The target is a response regulatory domain-containing protein from Bacteria candidate phyla.

Target sequence: MTLDDTTAARSRGAGLVLIADDTFDTRELYAMYLTQHGFAVLTVTDGEAAVETAVESRPDVIVLDFSMPRVDGIVATRRIKEHAQTRHIPVIIFTAFPHQAAQHSALEAGAAVFLTKPCLPEDLEATVRRLLDRRKDGR

Starting minibinder sequence: MSLAEQERAMATYIRIFRIARRLLAAVAQGRSRRERRRLEREMRRAATTEAQRRFVEEFIREVAAL

Predicted complex (target, then binder):
């Protein structure tokens, strides 16, 4: 029988998604929606927790709000991309205040996608699925 | 879809989510079937897009299985 932290200890469903957003209603709406659609979801409320959880849990996709206290989405993206164990994980950044400099900075930090709020749950789901399809390369 | 339409759709999702939390609380508190059905109707009335209606019906189905 499985006795440790192998597949029996965790279900990833269609994929494990980490969401970092300090807005309760938005964060939890996305978690509820993605869970309905077969994903396993982890939620955190700031960028430092996002980096820590990414290293610990190795999600398949990371969703970061751009504006978070202390460690923002850009800094969190850079840290995730600097770790050998997490740099392959696609990062979605989204923001209520999109301007060219923010988009440029997000992509320079290594984000795979930059999205503008409001981002509907079905649009987030579609983006997550597209990124998971891109990651399939010989599994 | 225009920005205004996206904003309205997102606001509607948030309203639906808040009603869903009230339904979960009602289930946890053992509230009557009549009150739970009223909250379900409230959620259904709030939804205005096909995606929102699917979200509502799946949620109601999941709660009924608890």
């Amino acid at each position: 029988m499985t006795l440790d932290d192998t597949t029996a200890a965790r279900s990833r469903g269609a994929g494990l998604v980490l969401i970092a957003d300090d807005t309760f209603d938005t964060r939890e709406l996305y978690a509820m929606y993605l869970t309905q659609h077969g994903f396993a979801v982890l939620t955190v409320t700031d960028g430092e927790a996002a980096v820590e959880t990414a290293v610990e849990s190795r999600p398949d996709v990371i969703v970061l709000d751009f504006s978070m206290p202390r460690v923002d989405g850009i800094v969190a993206t850079r840290r995730i991309k600097e770790h050998a164990q997490t740099r392959h994980i696609p990062v979605i950044i989204f923001t209520a205040f999109p301007h060219q400099a923010a988009q440029h900075s997000a992509l320079e930090a290594g984000a795979a996608v930059f999205l503008t709020k409001p981002c509907l749950p079905e649009d987030l789901e579609a983006t997550v699925r597209r990124l998971l399809d891109r990651r399939k390369d010989g599994r | 879809m225009s920005l205004a339409e996206q904003e309205r759709a997102m606001a509607t999702y948030i309203r639906i989510f808040r009603i869903a939390r009230r339904l979960l609380a009602a289930v946890a508190q053992g509230r009557s079937r009549r009150e739970r059905r009223r909250l379900e109707r409230e959620m259904r009335r709030a939804a205005t897009t096909e995606a929102q209606r699917r979200f509502v019906e799946e949620f109601i189905r999941e709660v009924a299985a608890l």

All structures and binding effects here are computed predictions, not experimental measurements.

The first variant combines the binder swaps L3G, R18E and E62N. In binder helix 1, L3 rests against target P118 and R18 forms a salt bridge with target D25, while E62 in helix 3 grazes target Q36. This variant's predicted engagement with the target fades sharply. No reliable bound arrangement emerges, so the new contacts are unknown. Placing a negative glutamate beside target D25 is a plausible cause, although the other swaps may contribute. The starting design remains the parent sequence, the best so far, from which the next variant is made.

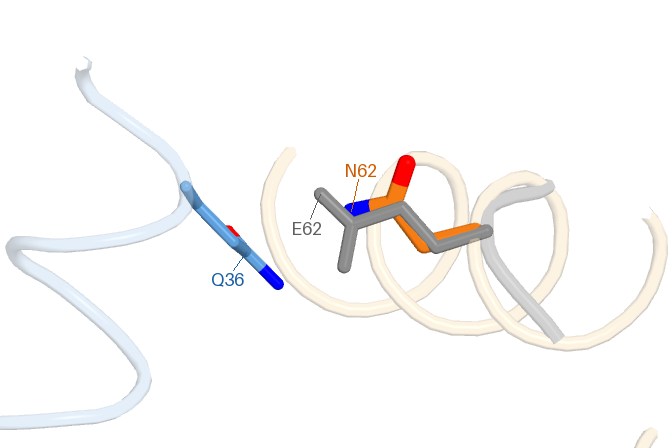
E62N near target Q36, overlaid on the parent's pose, with the old side chain gray, the new one orange and target residues blue. The close-ups each come from a single predicted structure, whose polar contacts are dashed; some don't hold up in repeat predictions, and the text doesn't count them.

Next come E7M, R21L and F55W. Binder E7 contacts target P118, R21 lies against target F24, and F55 in helix 3 nestles among target L29, M32, Y33 and Q36, with a backbone hydrogen bond to the last. According to the prediction, these swaps make the binder far worse at holding the target. There is no dependable model of this complex. Tryptophan may be too bulky for the phenylalanine's site, but its effect cannot be separated from the others.

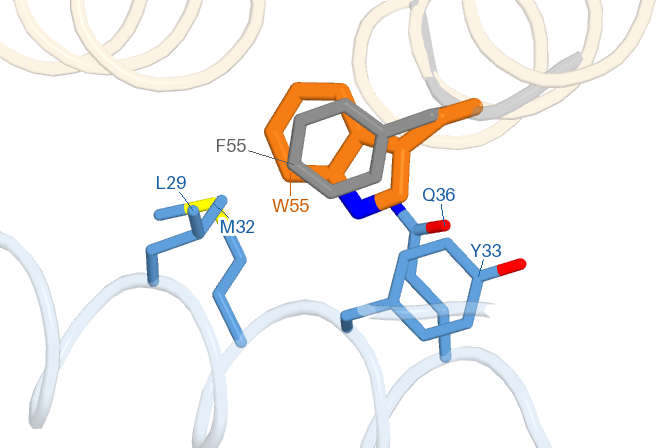
F55W overlaid on the parent's pose, with target L29, M32, Y33 and Q36.

E7D, R18D and E62W replace the binder residues that meet target P118, D25 and, faintly, Q36. The binder carrying them is predicted to underperform the parent sequence by a wide margin. Its placement on the target is uncertain. Once again an acid replaces the arginine that paired with target D25, so charge repulsion is a reasonable suspect.

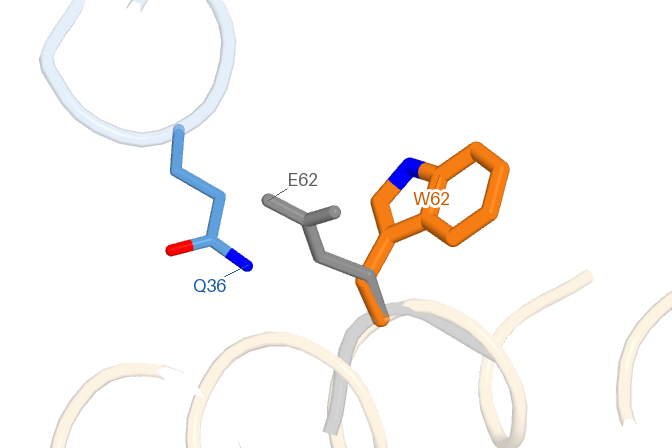
E62W overlaid on the parent's pose, beside target Q36.

L3F, A9L and F17M all fall in helix 1. Binder L3 and A9 touch target loop residues P118 and L120, while F17 lies across F24, D25, E28, L29 and M32 of a target helix. Adding these swaps should make binding much weaker. The new F3 and L9 keep their partners, but M17 does not reach target F24, and binder Y13 loses target L120. A flexible methionine probably covers this surface less well than a broad, flat ring.

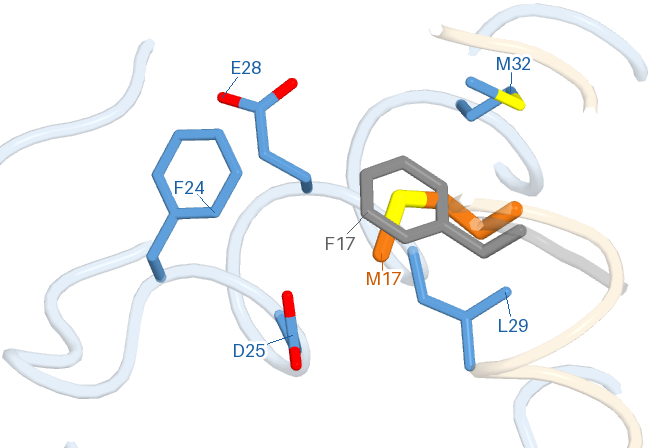
F17M with target F24, D25, E28, L29 and M32.

Consider A28R, E58G and V63A. Binder E58 in helix 3 leans on target Q36, whereas A28 in helix 1 and V63 in helix 3 have no lasting target contact. The combination is expected to improve binding greatly. G58 now only brushes target Q36, R28 and A63 stay off the interface, and binder Y13 loses target L120. These contacts do not explain the gain. All three swaps enter the parent sequence.

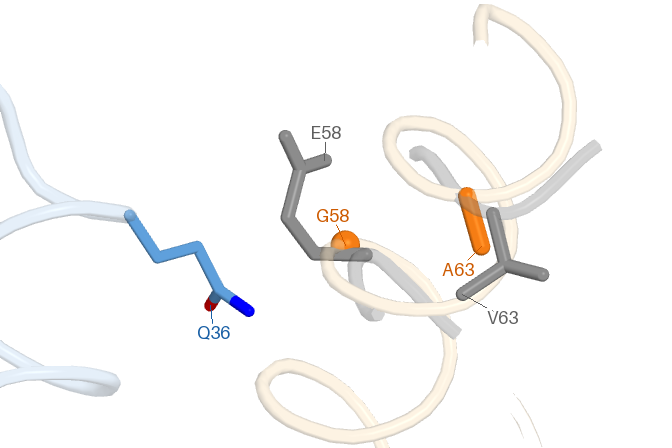
E58G and V63A, with target Q36.

Binder helix 3 is now altered by A51H, R54G and E62M. A51 lightly touches target E122, and R54 and E62 both skim target Q36. The modelled grip stays about as it was. H51 settles against target E122, G54 still skims Q36, M62 has no stable partner, and binder A20 loses contact with target M32. Small gains and losses may cancel, and the swaps are not kept.

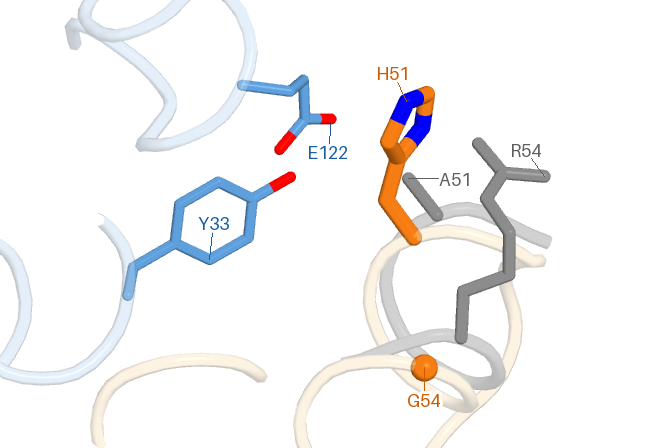
A51H and R54G, with target Y33 and E122.

The next swaps are Y13W, I14R and F55Y. Binder Y13 in helix 1 touches target L29, Y33 and P121 and hydrogen bonds to E122. Its neighbor I14 covers target D25 and L29, and F55 sits against target L29, M32, Y33 and Q36. Engagement with the target is predicted to fall steeply. No convincing complex forms. All three original side chains meet target L29, so extra bulk and polarity may disrupt a shared hydrophobic cluster.

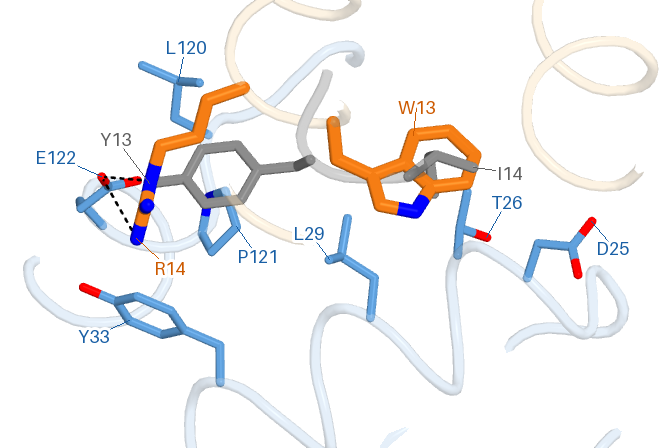
Y13W and I14R, with target residues including D25, L29, Y33 and E122.

Q6R and A51H change two marginal contacts: binder Q6 in helix 1 grazes target P118 and L120, and A51 grazes target E122. By the prediction, the pair makes the binder worse at holding the target. R6 keeps the same faint contacts, while H51 presses more fully on target E122. Nothing in these contacts accounts for the loss, and the parent sequence stands.

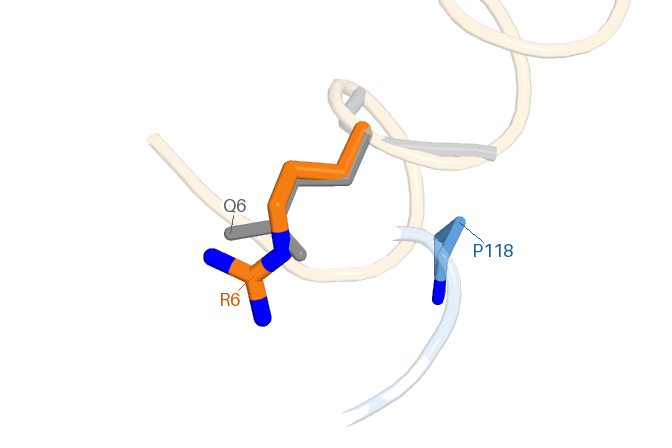
Q6R beside target P118.

Q6R is now paired with F59A, which removes a helix 3 ring that rests on target M32. This binder outperforms the parent sequence in predicted binding. R6 still only grazes target P118 and L120, and A59 trades target M32 for a light touch on Q36. The contacts offer no clear reason, and neither swap is tested alone, but the ring at 59 appears dispensable. Both swaps are carried forward.

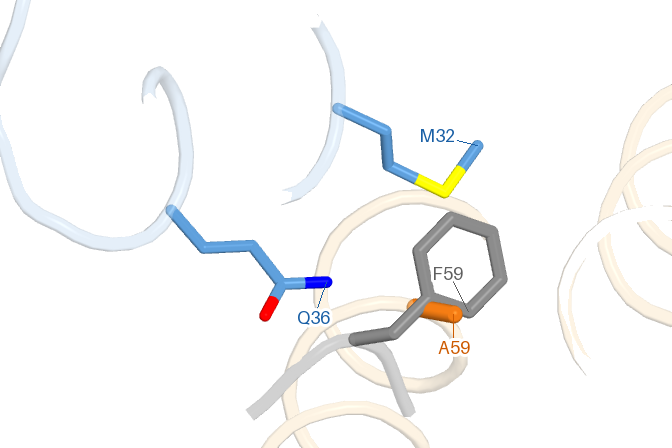
F59A with target M32 and Q36.

I14Y and A51L enlarge two binder side chains, the first lying on target D25 and L29, the second just reaching target E122. Adding them should make binding little different. Y14 keeps its partners and adds a hydrogen bond to target T26, while L51 rests on target E122. Elsewhere, binder M10 gains target P121, R21 forms a salt bridge with target D25, and Y13 exchanges target L29 for L120. The interface seems to rearrange without net benefit, so the parent sequence is retained.

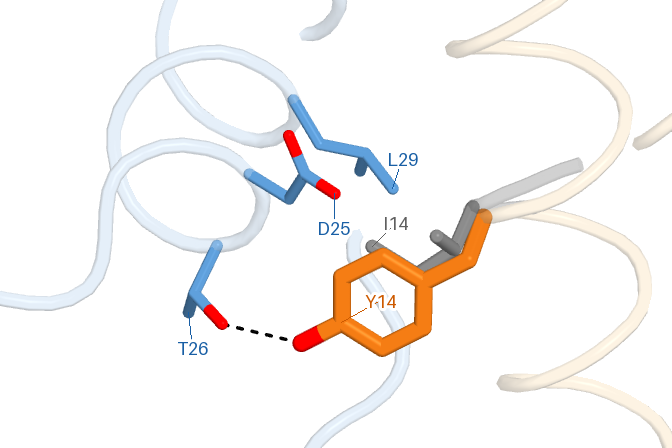
I14Y with target D25, T26 and L29.

L3R and E7F replace two helix 1 residues that both lie against target P118. They are expected to leave binding about as is. F7 keeps that contact, while R3 only brushes target A96, K117 and P118. Aromatic rings often sit well on proline, which might offset the lost leucine. Neither swap is kept.

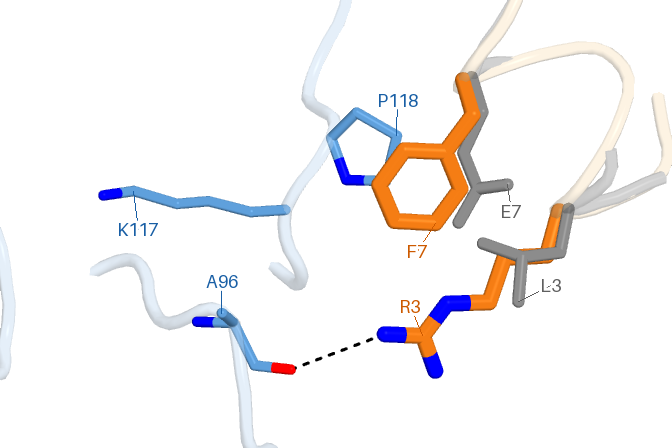
L3R and E7F, with target A96, K117 and P118.

The binder next receives A9K and E62K. A9 contacts target L120, and E62 in this parent sequence skims target M32. The computed grip is essentially unchanged. K9 still meets target L120, perhaps through the hydrocarbon part of its side chain, and K62 finds no steady partner. Both positions seem to tolerate a positive charge, but the swaps are left behind.

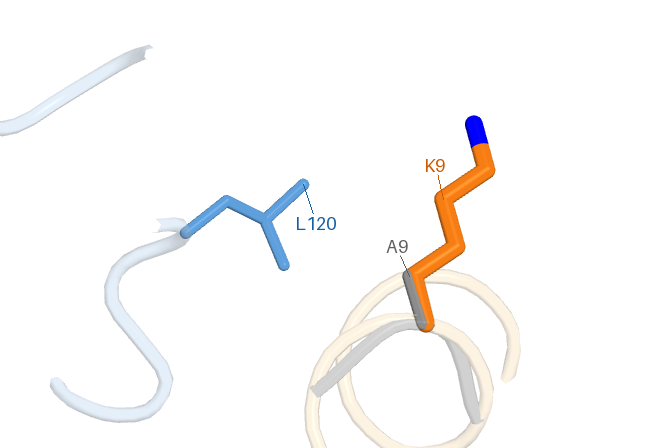
A9K beside target L120.

I14L reshapes the binder side chain over target D25 and L29, and T48R changes a binder loop residue with no regular target contact. This variant's predicted engagement remains steady. L14 keeps both partners, R48 stays off the interface, and binder F17 loses target F24. Leucine is probably an adequate stand-in for isoleucine, and losing target F24 alone seems unlikely to explain the earlier F17M variant. The parent sequence is unchanged.

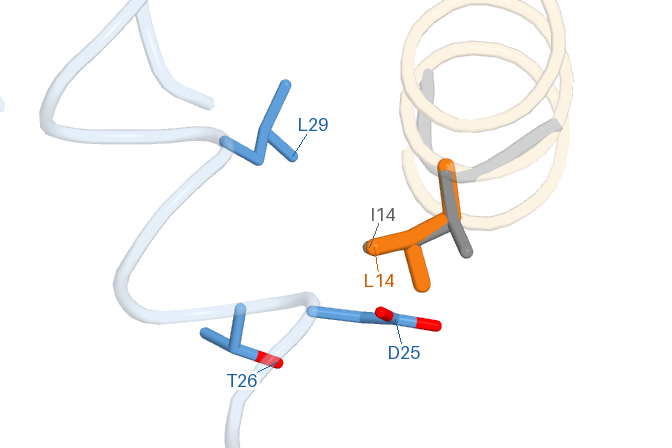
I14L with target D25, T26 and L29.

Y13K, I14T and R18K run along helix 1. They replace the ring against target L29, Y33, P121 and E122, the isoleucine over target D25 and L29, and the arginine paired with target D25. According to the prediction, the binder becomes far worse at holding the target. It cannot be placed with confidence. Since K18 preserves the positive charge, lost hydrophobic cover of target L29 is a likely contributor, though lysine may also pair less well than arginine.

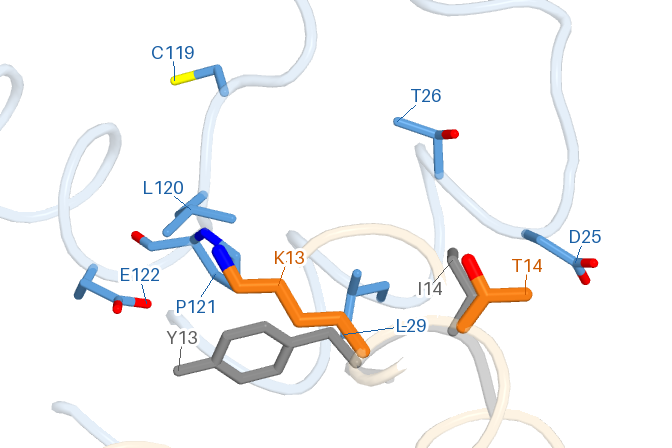
Y13K and I14T overlaid on the parent's pose, with target residues including D25, L29, P121 and E122.

R18Y and G58D alter the binder's salt bridge partner for target D25 and the glycine just within reach of target Q36. The binder carrying them underperforms the parent sequence in modelled binding. Y18 lies against target D25 without a charge to pair with it. D58 makes fuller contact with target Q36, while binder F55 loses its backbone hydrogen bond to that residue. Either lost polar interaction could explain the decline.

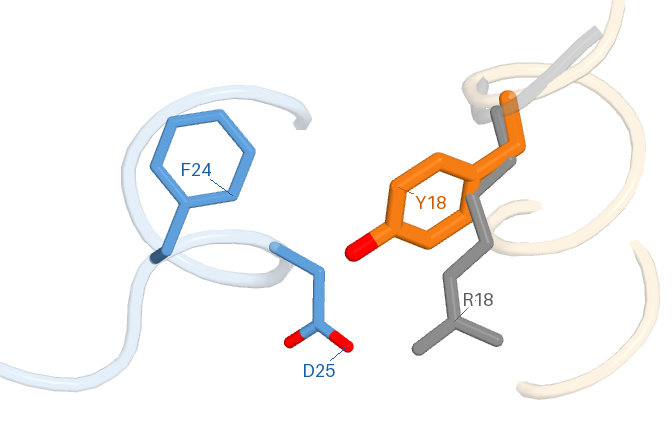
R18Y with target F24 and D25.

L24Q and A51P lie at the fringe, where binder L24 in helix 1 grazes target M32 and A51 grazes target E122. Adding them should make no appreciable difference to binding. Q24 remains a faint contact, and P51 rests against target E122. As with histidine and leucine at 51, closer contact comes with no predicted gain, and the swaps are not adopted.

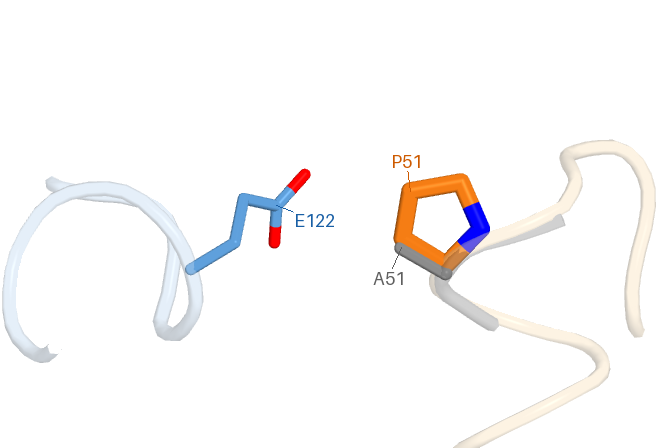
A51P beside target E122.

Now take A9W, Y13H and F17A. Binder A9 meets target L120, while the rings of Y13 and F17 together span the target surface from E122 across L29 to F24. These swaps are expected to weaken binding severely. W9 keeps target L120. H13 retains target L29, P121 and the hydrogen bond to E122 but loses Y33. A17 reaches only target L29, which binder I14 no longer touches. The likely problem is lost nonpolar packing, for which the surviving hydrogen bond cannot compensate.

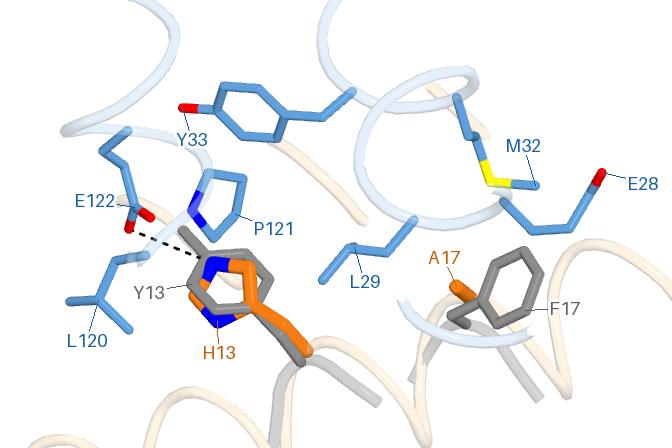
Y13H and F17A, with target residues including L29, M32, Y33 and E122.

The binder is altered by Y13F and E50P. Y13 donates a hydrogen bond to target E122, while E50 in helix 3 has no steady target contact. The predicted grip is kept much as it was. F13 loses target E122 but still lies against L29, Y33 and P121, suggesting that the ring matters more than its hydroxyl. The parent sequence stays.

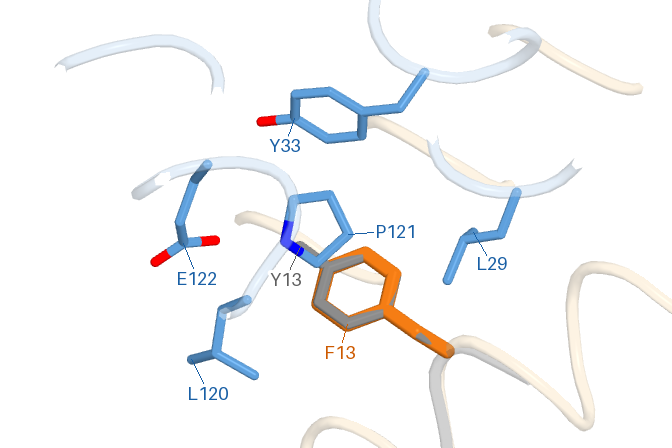
Y13F with target L29, Y33, L120, P121 and E122.

R6I, F17R and E62I replace the binder's faint contacts with target P118 and L120, its ring across target F24, D25, E28, L29 and M32, and its light touch on target M32. This variant's computed engagement fades sharply. No trustworthy bound structure results. Although target D25 and E28 are acidic, arginine probably cannot replace the ring's cover of target L29 and M32. Every variant that replaces binder F17 fares much worse, though always with other swaps present.

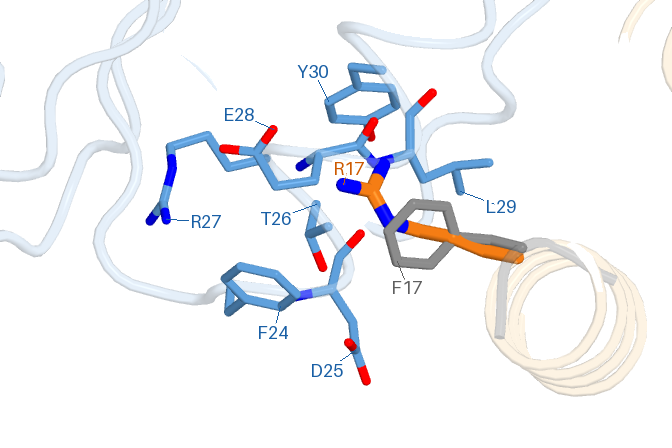
F17R overlaid on the parent's pose, with target residues including F24, D25, E28 and L29.

The best design overall carries Q6R, A28R, E58G, F59A and V63A, and is predicted to bind far better than the start.

Final sequence: MSLAERERAMATYIRIFRIARRLLAAVRQGRSRRERRRLEREMRRAATTEAQRRFVEGAIREAAAL

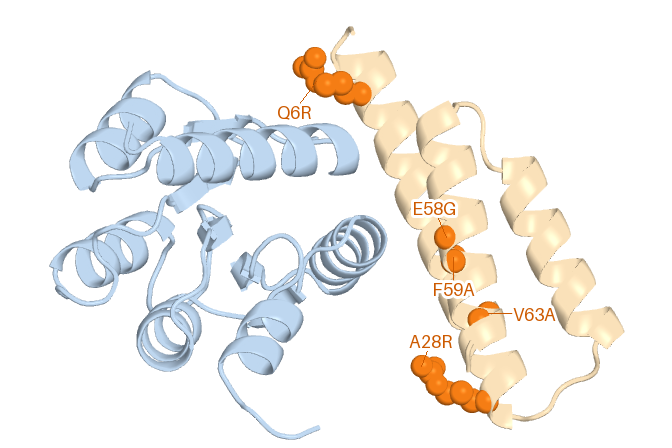
The whole final complex, with the target pale blue, the binder pale orange and side chains that differ from the start as orange spheres.

The predictions favor a binder that surrounds target L29 with hydrophobic side chains: M10, a tyrosine or phenylalanine at 13, an isoleucine, leucine or tyrosine at 14, and phenylalanines at 17 and 55. They also favor arginine at 18, opposite target D25. Around this core, binder A20 and R21 meet target M32 and F24, while binder M1, L3, E7 and A9 cover the target loop at P118 and L120, with some freedom at 3, 7 and 9.

Both predicted gains include smaller side chains in helix 3, at 58 and 63 or at 59, although no single swap can be credited, and added contacts at 14 or 51 bring no evident reward. The predictions argue against putting an acid at 18, shrinking or charging the rings at 13 and 17, and combinations that enlarge F55.